# A nanobody at the surface of a carbohydrate deacetylase

We start with a nanobody that rests all three binding loops, and some framework, against a carbohydrate deacetylase from the Patescibacteria group. Structures and binding effects here are computed, not measured, and may be mistaken.

Target: MKRLIVNADDFGYSNGINEGIVKAHRDGIVTSTSLMVNSKAALHGVRLAKQNPKLSLGLHFQIEDDDFTALWQTKRVIASVLIEKTKKEFLNQIDAFNKLVGMLPDHIDGHHHIHKMPRIYPFIRKWCKENYIPYRGQINFINSFFGMPSMEAISIANLVKILNSLPEGTSELMCHPGILSADLKSSYSEQRELELKTLTSQRIAQEVKNLRIKLINWKDL

Starting binder: QVQLQESGGGLVQPGGSLRLSCAASGSSIFFFVVGWYRQAPGKQRELVAAIFFDDSLKYADSVKGRFTISRDNAKNTVYLQMNSLKPEDTAVYYCTAFSGSKEQQYWGQGTQVTVSS

In silico complex, binder last:
């Protein structure tokens, strides 16, 4: 049996992204989202998530590229300081999530960088196991639905190919749908509206049904 | 702010080889999606090759088996090894990098590759 979590990253980034993620849930195949607790629209996102109880809400752990490149490449002493800073930041974002939402996250994810951090990722995994919280990478993770460098990768045709290639068992598909707004300062902008169009298309809904893919969220694990 | 500087272009005979380099400054591109685009006169810019977040590689069909993208994280540099060059490969080649965390895409100024007998 093929089971699929469809997670929209970047919840909380802007009001338009929050609205687009909720639309992708209500009208499309999105079953989960992950909140950036330090972002300007985090509270707006939490309010929308409370109106959509079947939309799973996790933590999107956010770290700076330069800090984690330094961790990966530098001398052991410098890396130890940055590792401890990063562990503290993770716990701070958990606390912020709990204050905003009133409960622990349904799952943990983060930038791709988190998967490349051998000293940080084991800490996060251990914390997740101790708290009975699932995490990205625990199941088959699909990150090929992404519109950089080419928007063809987020087309209906390419998502059909991805769905037809799903293995037996449980998978997570990452996505970034959204509605553009004047306050979005991202090079990944028009791609978000195309992702929204793709994820809400009737063609994709029919393909999920034809392939007998069960859409689940993180609470169904 | 990330700055990208291409080098290694030039004139080469059909069947020849060139290695393009893209040196990044201002920030590490270790975790970026990195790639090469090209634009021939009167044509739209097209993707040539990319390295994704998970280090997976993508190539345009027209260059598969002939071109190789790589990066050297210690030198903060992306490479495009171009072998078995054809006149159709004549274009300005642009390096690009996308930061997932900043959600910003950066471009180099381009380097000319001319394949002519």
């Amino acid at each position: 049996m093929k089971r699929l979590i469809v997670n929209a990253d970047d919840f909380g980034y802007s009001n338009g992204i929050n609205e687009g993620i909720v639309k992708a849930h209500r009208d499309g195949i999105v079953t989960s989202t992950s909140l950036m607790v330090n972002s300007k629209a985090a509270l707006h996102g939490v309010r929308l998530a409370k109106q959509n109880p079947k939309l799973s809400l996790g933590l999107h752990f956010q770290i700076e590229d330069d800090d984690f490149t330094a961790l990966w490449q530098t001398k052991r002493v410098i890396a130890s300081v940055l590792i401890e800073k990063t562990k503290k930041e993770f716990l701070n974002q958990i606390d912020a999530f709990n204050k905003l939402v009133g409960m622990l996250p349904d799952h943990i994810d983060g930038h791709h960088h988190i998967h490349k951090m051998p000293r940080i990722y084991p800490f996060i995994r251990k914390w997740c196991k101790e708290n009975y919280i699932p995490y990205r990478g625990q199941i088959n993770f699909i990150n090929s639905f992404f519109g950089m460098p080419s928007m063809e990768a987020i087309s209906i045709a390419n998502l059909v190919k991805i769905l037809n290639s799903l293995p037996e068992g449980t998978s997570e598909l990452m996505c970034h749908p959204g509605i553009l707004s004047a306050d979005l300062k991202s090079s990944y902008s028009e791609q978000r509206e195309l992702e929204l169009k793709t994820l809400t298309s009737q063609r994709i809904a029919q393909e999920v049904k034809n392939l007998r893919i069960k859409l689940i969220n993180w609470k169904d694990l | 702010q990330v700055q990208l500087q291409e080098s290694g272009g030039g004139l080469v005979q059909p069947g020849g080889s060139l290695r393009l380099s893209c040196a990044a400054s201002g920030s590490s591109i270790f975790f970026f999606v990195v790639g090469w685009y090209r634009q021939a006169p009167g044509k739209q810019r097209e993707l040539v090759a990319a390295i994704f977040f998970d280090d997976s590689l993508k190539y345009a069909d027209s260059v598969k088996g002939r071109f190789t993208i790589s990066r050297d994280n210690a030198k903060n540099t992306v490479y495009l090894q171009m072998n078995s060059l054809k006149p159709e490969d004549t274009a300005v080649y642009y390096c690009t990098a996308f930061s997932g965390s900043k959600e910003q895409q950066y471009w180099g100024q381009g380097t000319q590759v001319t394949v002519s007998s």

Numbering runs sequentially along each chain. CDR1 lies by target Phe68, CDR2 and the framework surround target Pro149, and CDR3 hydrogen-bonds to target Asp65 and Ser187.

## p.Ser28Phe, p.Phe30Ile, p.Phe52Tyr, p.Phe53Tyr

Binder Ser28 touches target Thr69, which binder Phe30 only grazes. Binder Phe52 meets target Pro149; binder Phe53, target His112 and Phe146.

Note that these substitutions are expected to strengthen the complex, so we keep them. Binder Tyr52 hydrogen-bonds to the target's Met148 backbone, Tyr53 to its Asn143, and Ile30 meets its Phe68; Phe28 has no steady partner. The hydroxyls may help, but the pose also shifts, obscuring individual contributions.

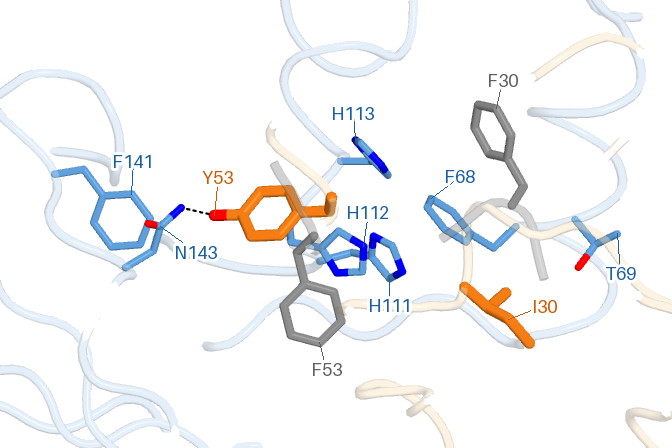
Here are p.Phe53Tyr and p.Phe30Ile, old side chains gray and new orange, with target residues including Phe68 and Asn143 blue. The close-ups each come from a single predicted structure, whose polar contacts are dashed; a bond that most other predictions lack is treated as absent in the text.

## p.Ile29Thr, p.Val33Ile, p.Tyr53Ile, p.Asp54Glu

Binder Ile29 touches target Phe68 and Trp72, binder Val33 touches target Met148, and binder Tyr53 and Asp54 hydrogen-bond to target Asn143.

Once these substitutions are made, the binder is predicted to grip far more loosely than the best design so far. No reliable pose emerges to explain why.

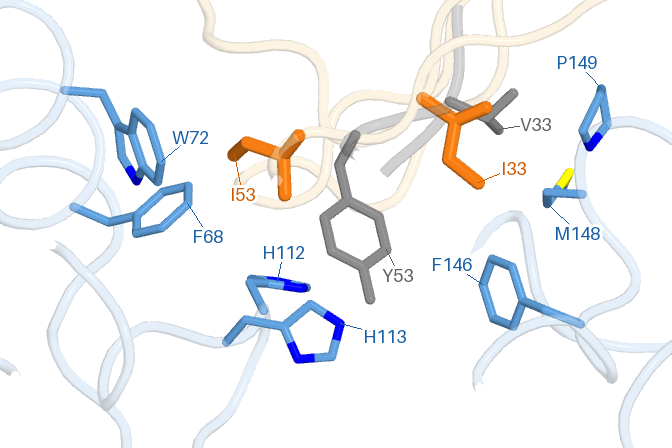
We see p.Tyr53Ile and p.Val33Ile with target His112 and Met148.

## p.Ile29Trp, p.Phe31Leu, p.Tyr53Lys, p.Phe98Val

Binder Ile29, Phe31 and Tyr53 all contact target His112, while binder Phe98 lies against target Phe146, Met148 and Tyr188.

With these substitutions, modelling suggests, the binder may well bind far less avidly. Its placement is uncertain; losing aromatic surface is one possible cause.

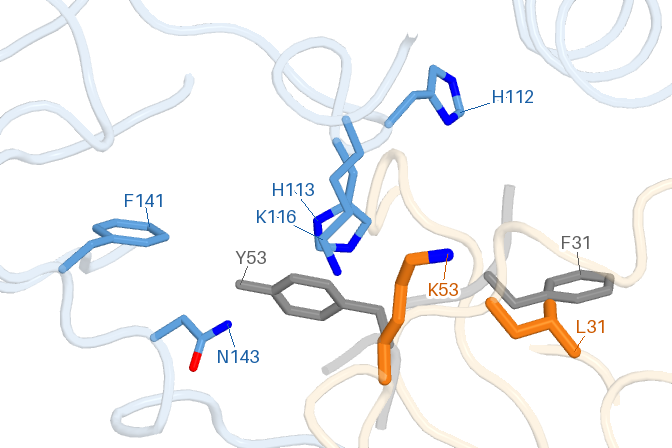
We see p.Tyr53Lys and p.Phe31Leu with target His112 and Lys116.

## p.Lys58Tyr, p.Gly100Lys

Binder Lys58 brushes target Ser150, and binder Gly100 has no lasting contact.

This pair is expected to strengthen the complex greatly, and we carry both forward. Binder Lys100 forms a salt bridge with target Asp9 and hydrogen-bonds to target His176, while binder Tyr58 finds no steady partner. Binder Phe28 also replaces Ile29 against target Trp72. A long, positive side chain reaching an acidic site probably explains the gain, though neither substitution is tested alone.

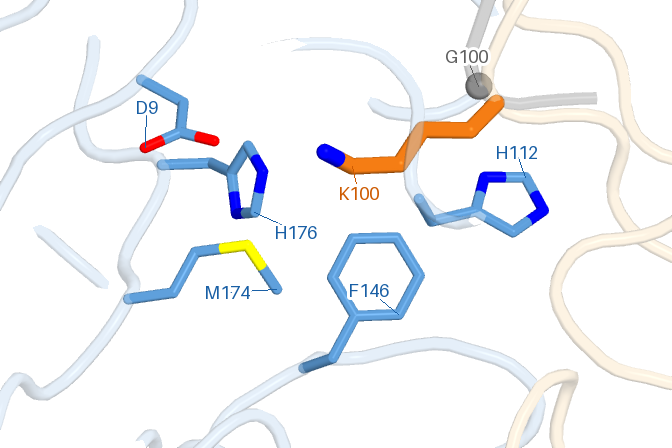
Here is p.Gly100Lys with target Asp9 and His176.

## p.Ile30Pro, p.Tyr53His

Binder Ile30 rests on target Phe68 and Trp72; binder Tyr53 spans target His112, His113 and Asn143.

Once both are replaced, the predicted grip is far looser than in the best design so far. Binder Pro30 loses steady contact, binder His53 keeps only target His113, and the bridge to target Asp9 disappears. Proline may distort the loop, and histidine may lack reach.

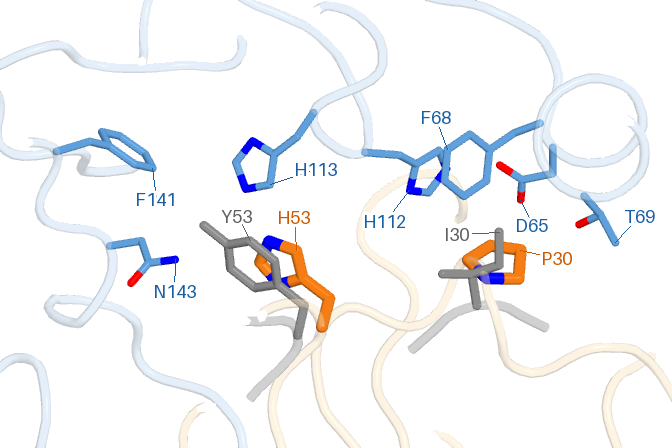
We see p.Tyr53His and p.Ile30Pro with target Phe68 and His113.

## p.Phe28His, p.Ile30Thr, p.Tyr53Trp, p.Glu103Ile

Binder Phe28 and Ile30 share target Trp72, binder Tyr53 bonds to target Asn143, and binder Glu103 pairs with target Arg192.

With these substitutions, the modelled binder may well bind much less avidly. There is no dependable pose, although isoleucine could not preserve glutamate's salt bridge.

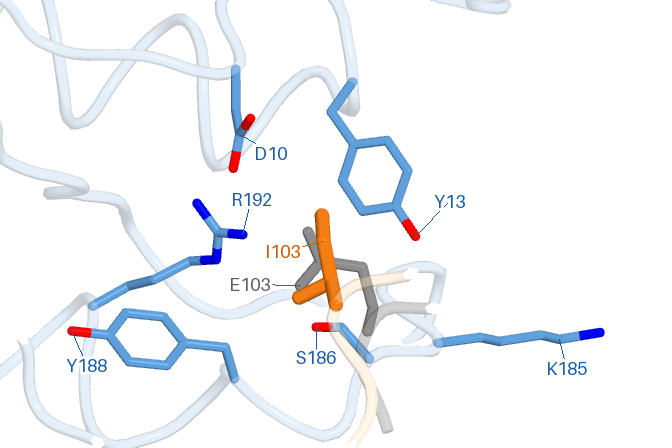
Here is p.Glu103Ile with target Tyr13, Ser186 and Arg192.

## p.Val33Ile, p.Thr96Ser

Binder Val33 sits on target Met148 and Pro149; binder Thr96 skims that proline.

Note that this pair is expected to weaken the complex. Binder Ile33 trades target Pro149 for Phe146, and binder Tyr37 stops packing against the proline. Perhaps the extra bulk disturbs a snug fit.

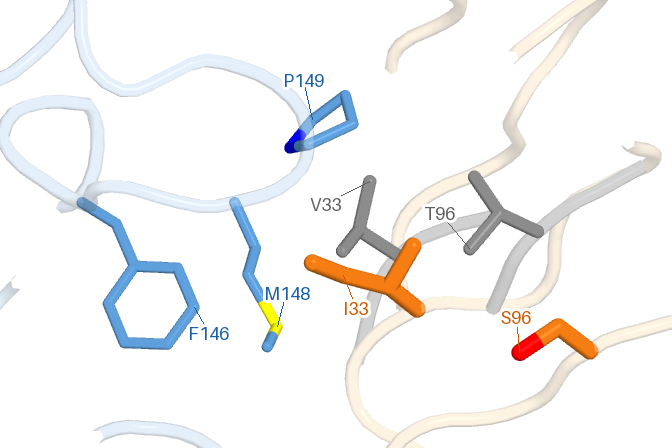
We see p.Val33Ile and p.Thr96Ser with target Phe146, Met148 and Pro149.

## p.Phe31His, p.Tyr53Met, p.Thr96Ser, p.Lys102Ala

Binder Phe31 and Thr96 make only glancing contacts. Binder Tyr53 leans on target His112 and His113, and binder Lys102 pairs with target Asp65.

Once these change, the computed grip is far looser than in the best design so far. Without a trustworthy pose, we can only suspect the missing ring and charge.

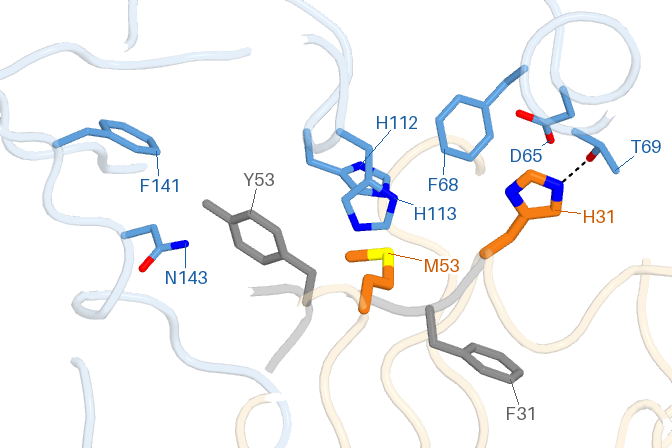
Here are p.Tyr53Met and p.Phe31His with target His112 and His113.

## p.Ile30Asp, p.Tyr53Ile, p.Phe98Leu, p.Ser101Pro

Binder Ile30, Tyr53 and Phe98 lie against target rings, and binder Ser101 hydrogen-bonds to target Asp65.

With these substitutions, predicted binding may well be far less avid. The pose is unresolved, but aspartate seems ill suited to a greasy patch, and proline lacks serine's hydroxyl.

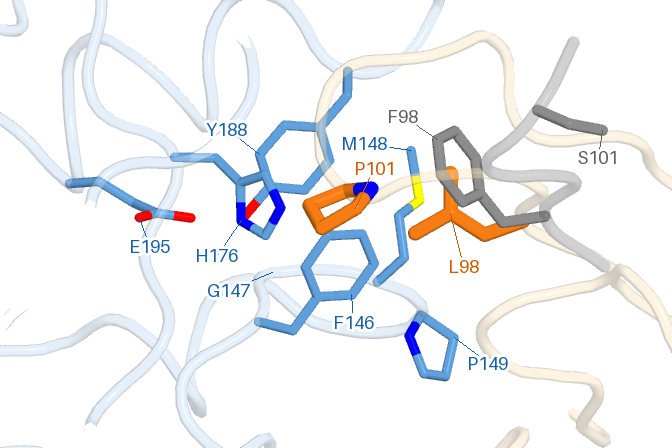
Laid onto the earlier design's pose, p.Phe98Leu and p.Ser101Pro appear with target Phe146 and Tyr188.

## p.Tyr52Leu, p.Ser101Gly

Binder Tyr52 hydrogen-bonds to the target's Met148 backbone, and binder Ser101 to target Asp65.

This pair is expected to weaken the complex greatly. Binder Leu52 has no lasting contact, and binder Gly101 scarcely reaches target Asp65. Removing both hydroxyls probably costs those bonds.

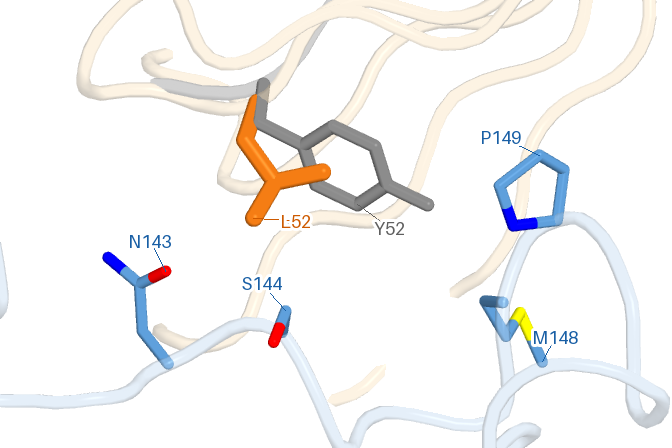
Here is p.Tyr52Leu with target Met148 and Pro149.

## p.Phe32Leu, p.Gln104Arg

Binder Phe32 nestles among target His112, Phe146 and Met174; binder Gln104 hydrogen-bonds to target Ser187.

Once both change, the binder is predicted to grip more loosely than the best design so far. The leucine misses target Met174, and the arginine only brushes target Ser187. Binder Lys100 switches from target Asp9 to Asp10, nearing target Arg192, where repulsion may contribute.

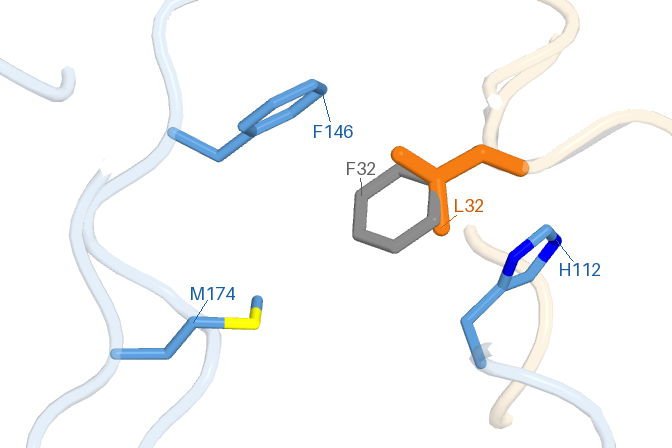
We see p.Phe32Leu with target His112, Phe146 and Met174.

## p.Phe31Leu, p.Tyr53Thr, p.Phe98Ile, p.Lys102Asn

Binder Phe31 grazes target His112, while binder Tyr53, Phe98 and Lys102 engage target Asn143, Tyr188 and Asp65, respectively.

With these substitutions, the modelled binder may well bind far less avidly. No convincing placement emerges, so contacts cannot explain it.

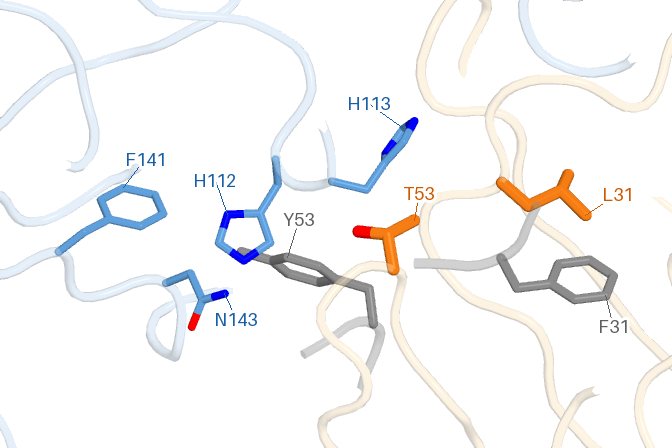
Here are p.Tyr53Thr and p.Phe31Leu with target His112 and Asn143.

## p.Ile30Phe, p.Phe32Ala, p.Tyr53Gly, p.Lys100Ser

Binder Ile30 touches target Phe68, binder Phe32 and Tyr53 share target His112, and binder Lys100 pairs with target Asp9.

Note that these substitutions are expected to weaken the complex sharply. The pose is uncertain, plausibly because so much contacting surface is removed.

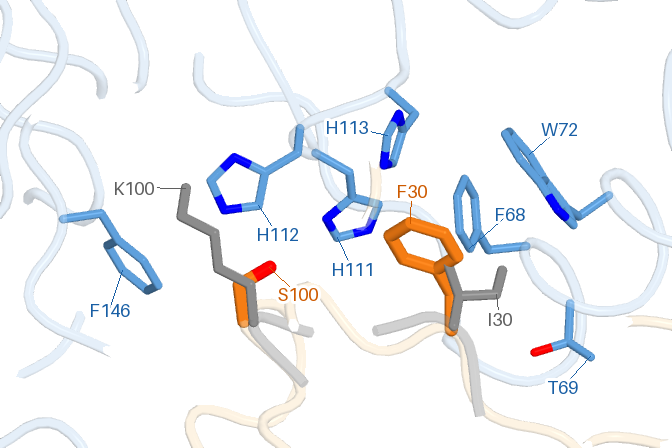
We see p.Ile30Phe and p.Lys100Ser with target Phe68, Trp72 and His112.

## p.Phe31Leu, p.Tyr53His

Binder Phe31 hardly reaches target His112, against which binder Tyr53 packs.

Once this pair is made, the predicted grip is much looser than in the best design so far. Binder Leu31 gains target Phe68 and His113, but binder His53 keeps only target His112, and binder Phe32 loses its packing. The losses apparently dominate.

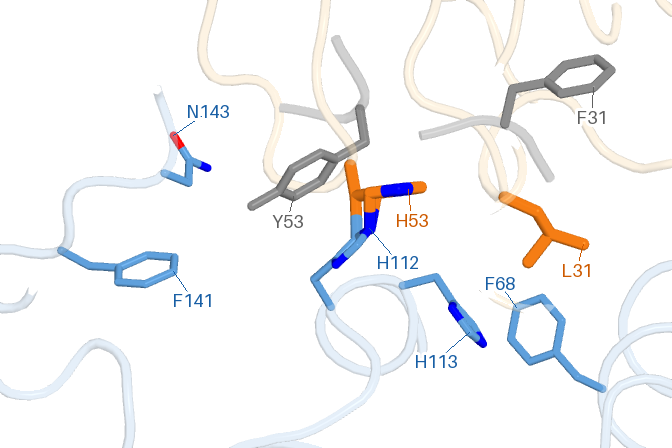
Here are p.Tyr53His and p.Phe31Leu with target Phe68, His112 and His113.

## p.Phe28Ile, p.Ile30Ala, p.Tyr52Phe, p.Asp54Gly

Binder Phe28 and Ile30 cover target Trp72; binder Tyr52 and Asp54 hydrogen-bond to target Met148 and Asn143, respectively.

With these substitutions, computed binding may well be far less avid. The pose shifts, bringing binder Ala30 to target Asp65 and binder Phe52 to target Asn143. Binder Tyr53 loses its hydrogen bond and Lys100 its salt bridge, suggesting that the replaced residues help position them.

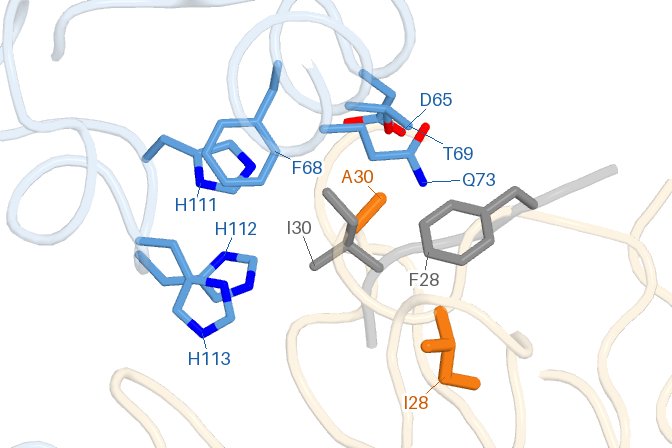
We see p.Ile30Ala and p.Phe28Ile with target Asp65, Phe68 and Thr69.

## What the target wants

The best design overall combines p.Ser28Phe, p.Phe30Ile, p.Phe52Tyr, p.Phe53Tyr, p.Lys58Tyr and p.Gly100Lys. Its predicted binding far exceeds the starting design's, with moderate confidence in the interface.

Final binder: QVQLQESGGGLVQPGGSLRLSCAASGSFIIFFVVGWYRQAPGKQRELVAAIYYDDSLYYADSVKGRFTISRDNAKNTVYLQMNSLKPEDTAVYYCTAFSKSKEQQYWGQGTQVTVSS

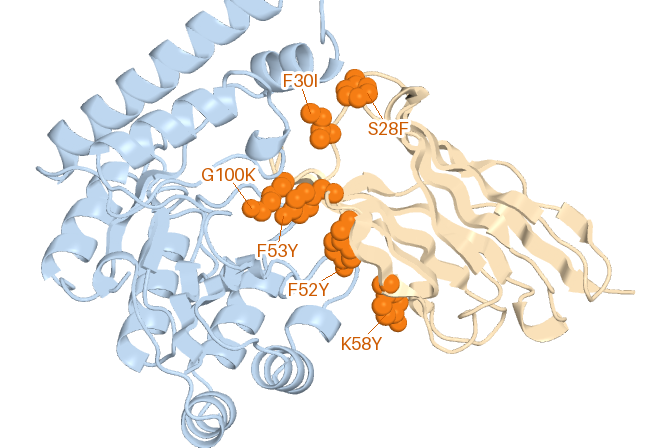
The whole complex shows the target pale blue, the binder pale orange, and side chains changed from the start as orange spheres.

The predictions favor hydrophobic binder residues: Phe28 and Ile30 on the helix bearing target Trp72, Phe32 and Phe98 against target Phe146, and compact Val33 beside target Pro149. They favor hydrogen-bonding rings at binder positions 52 and 53, and a hydroxyl at 101. They also favor complementary charges, with binder Lys100, Lys102 and Glu103 facing target Asp9, Asp65 and Arg192, respectively.

They argue against shrinking those rings or removing those hydroxyls and charges. Every design replacing binder Tyr53 fares far worse, though always alongside other substitutions, so its individual importance remains an inference.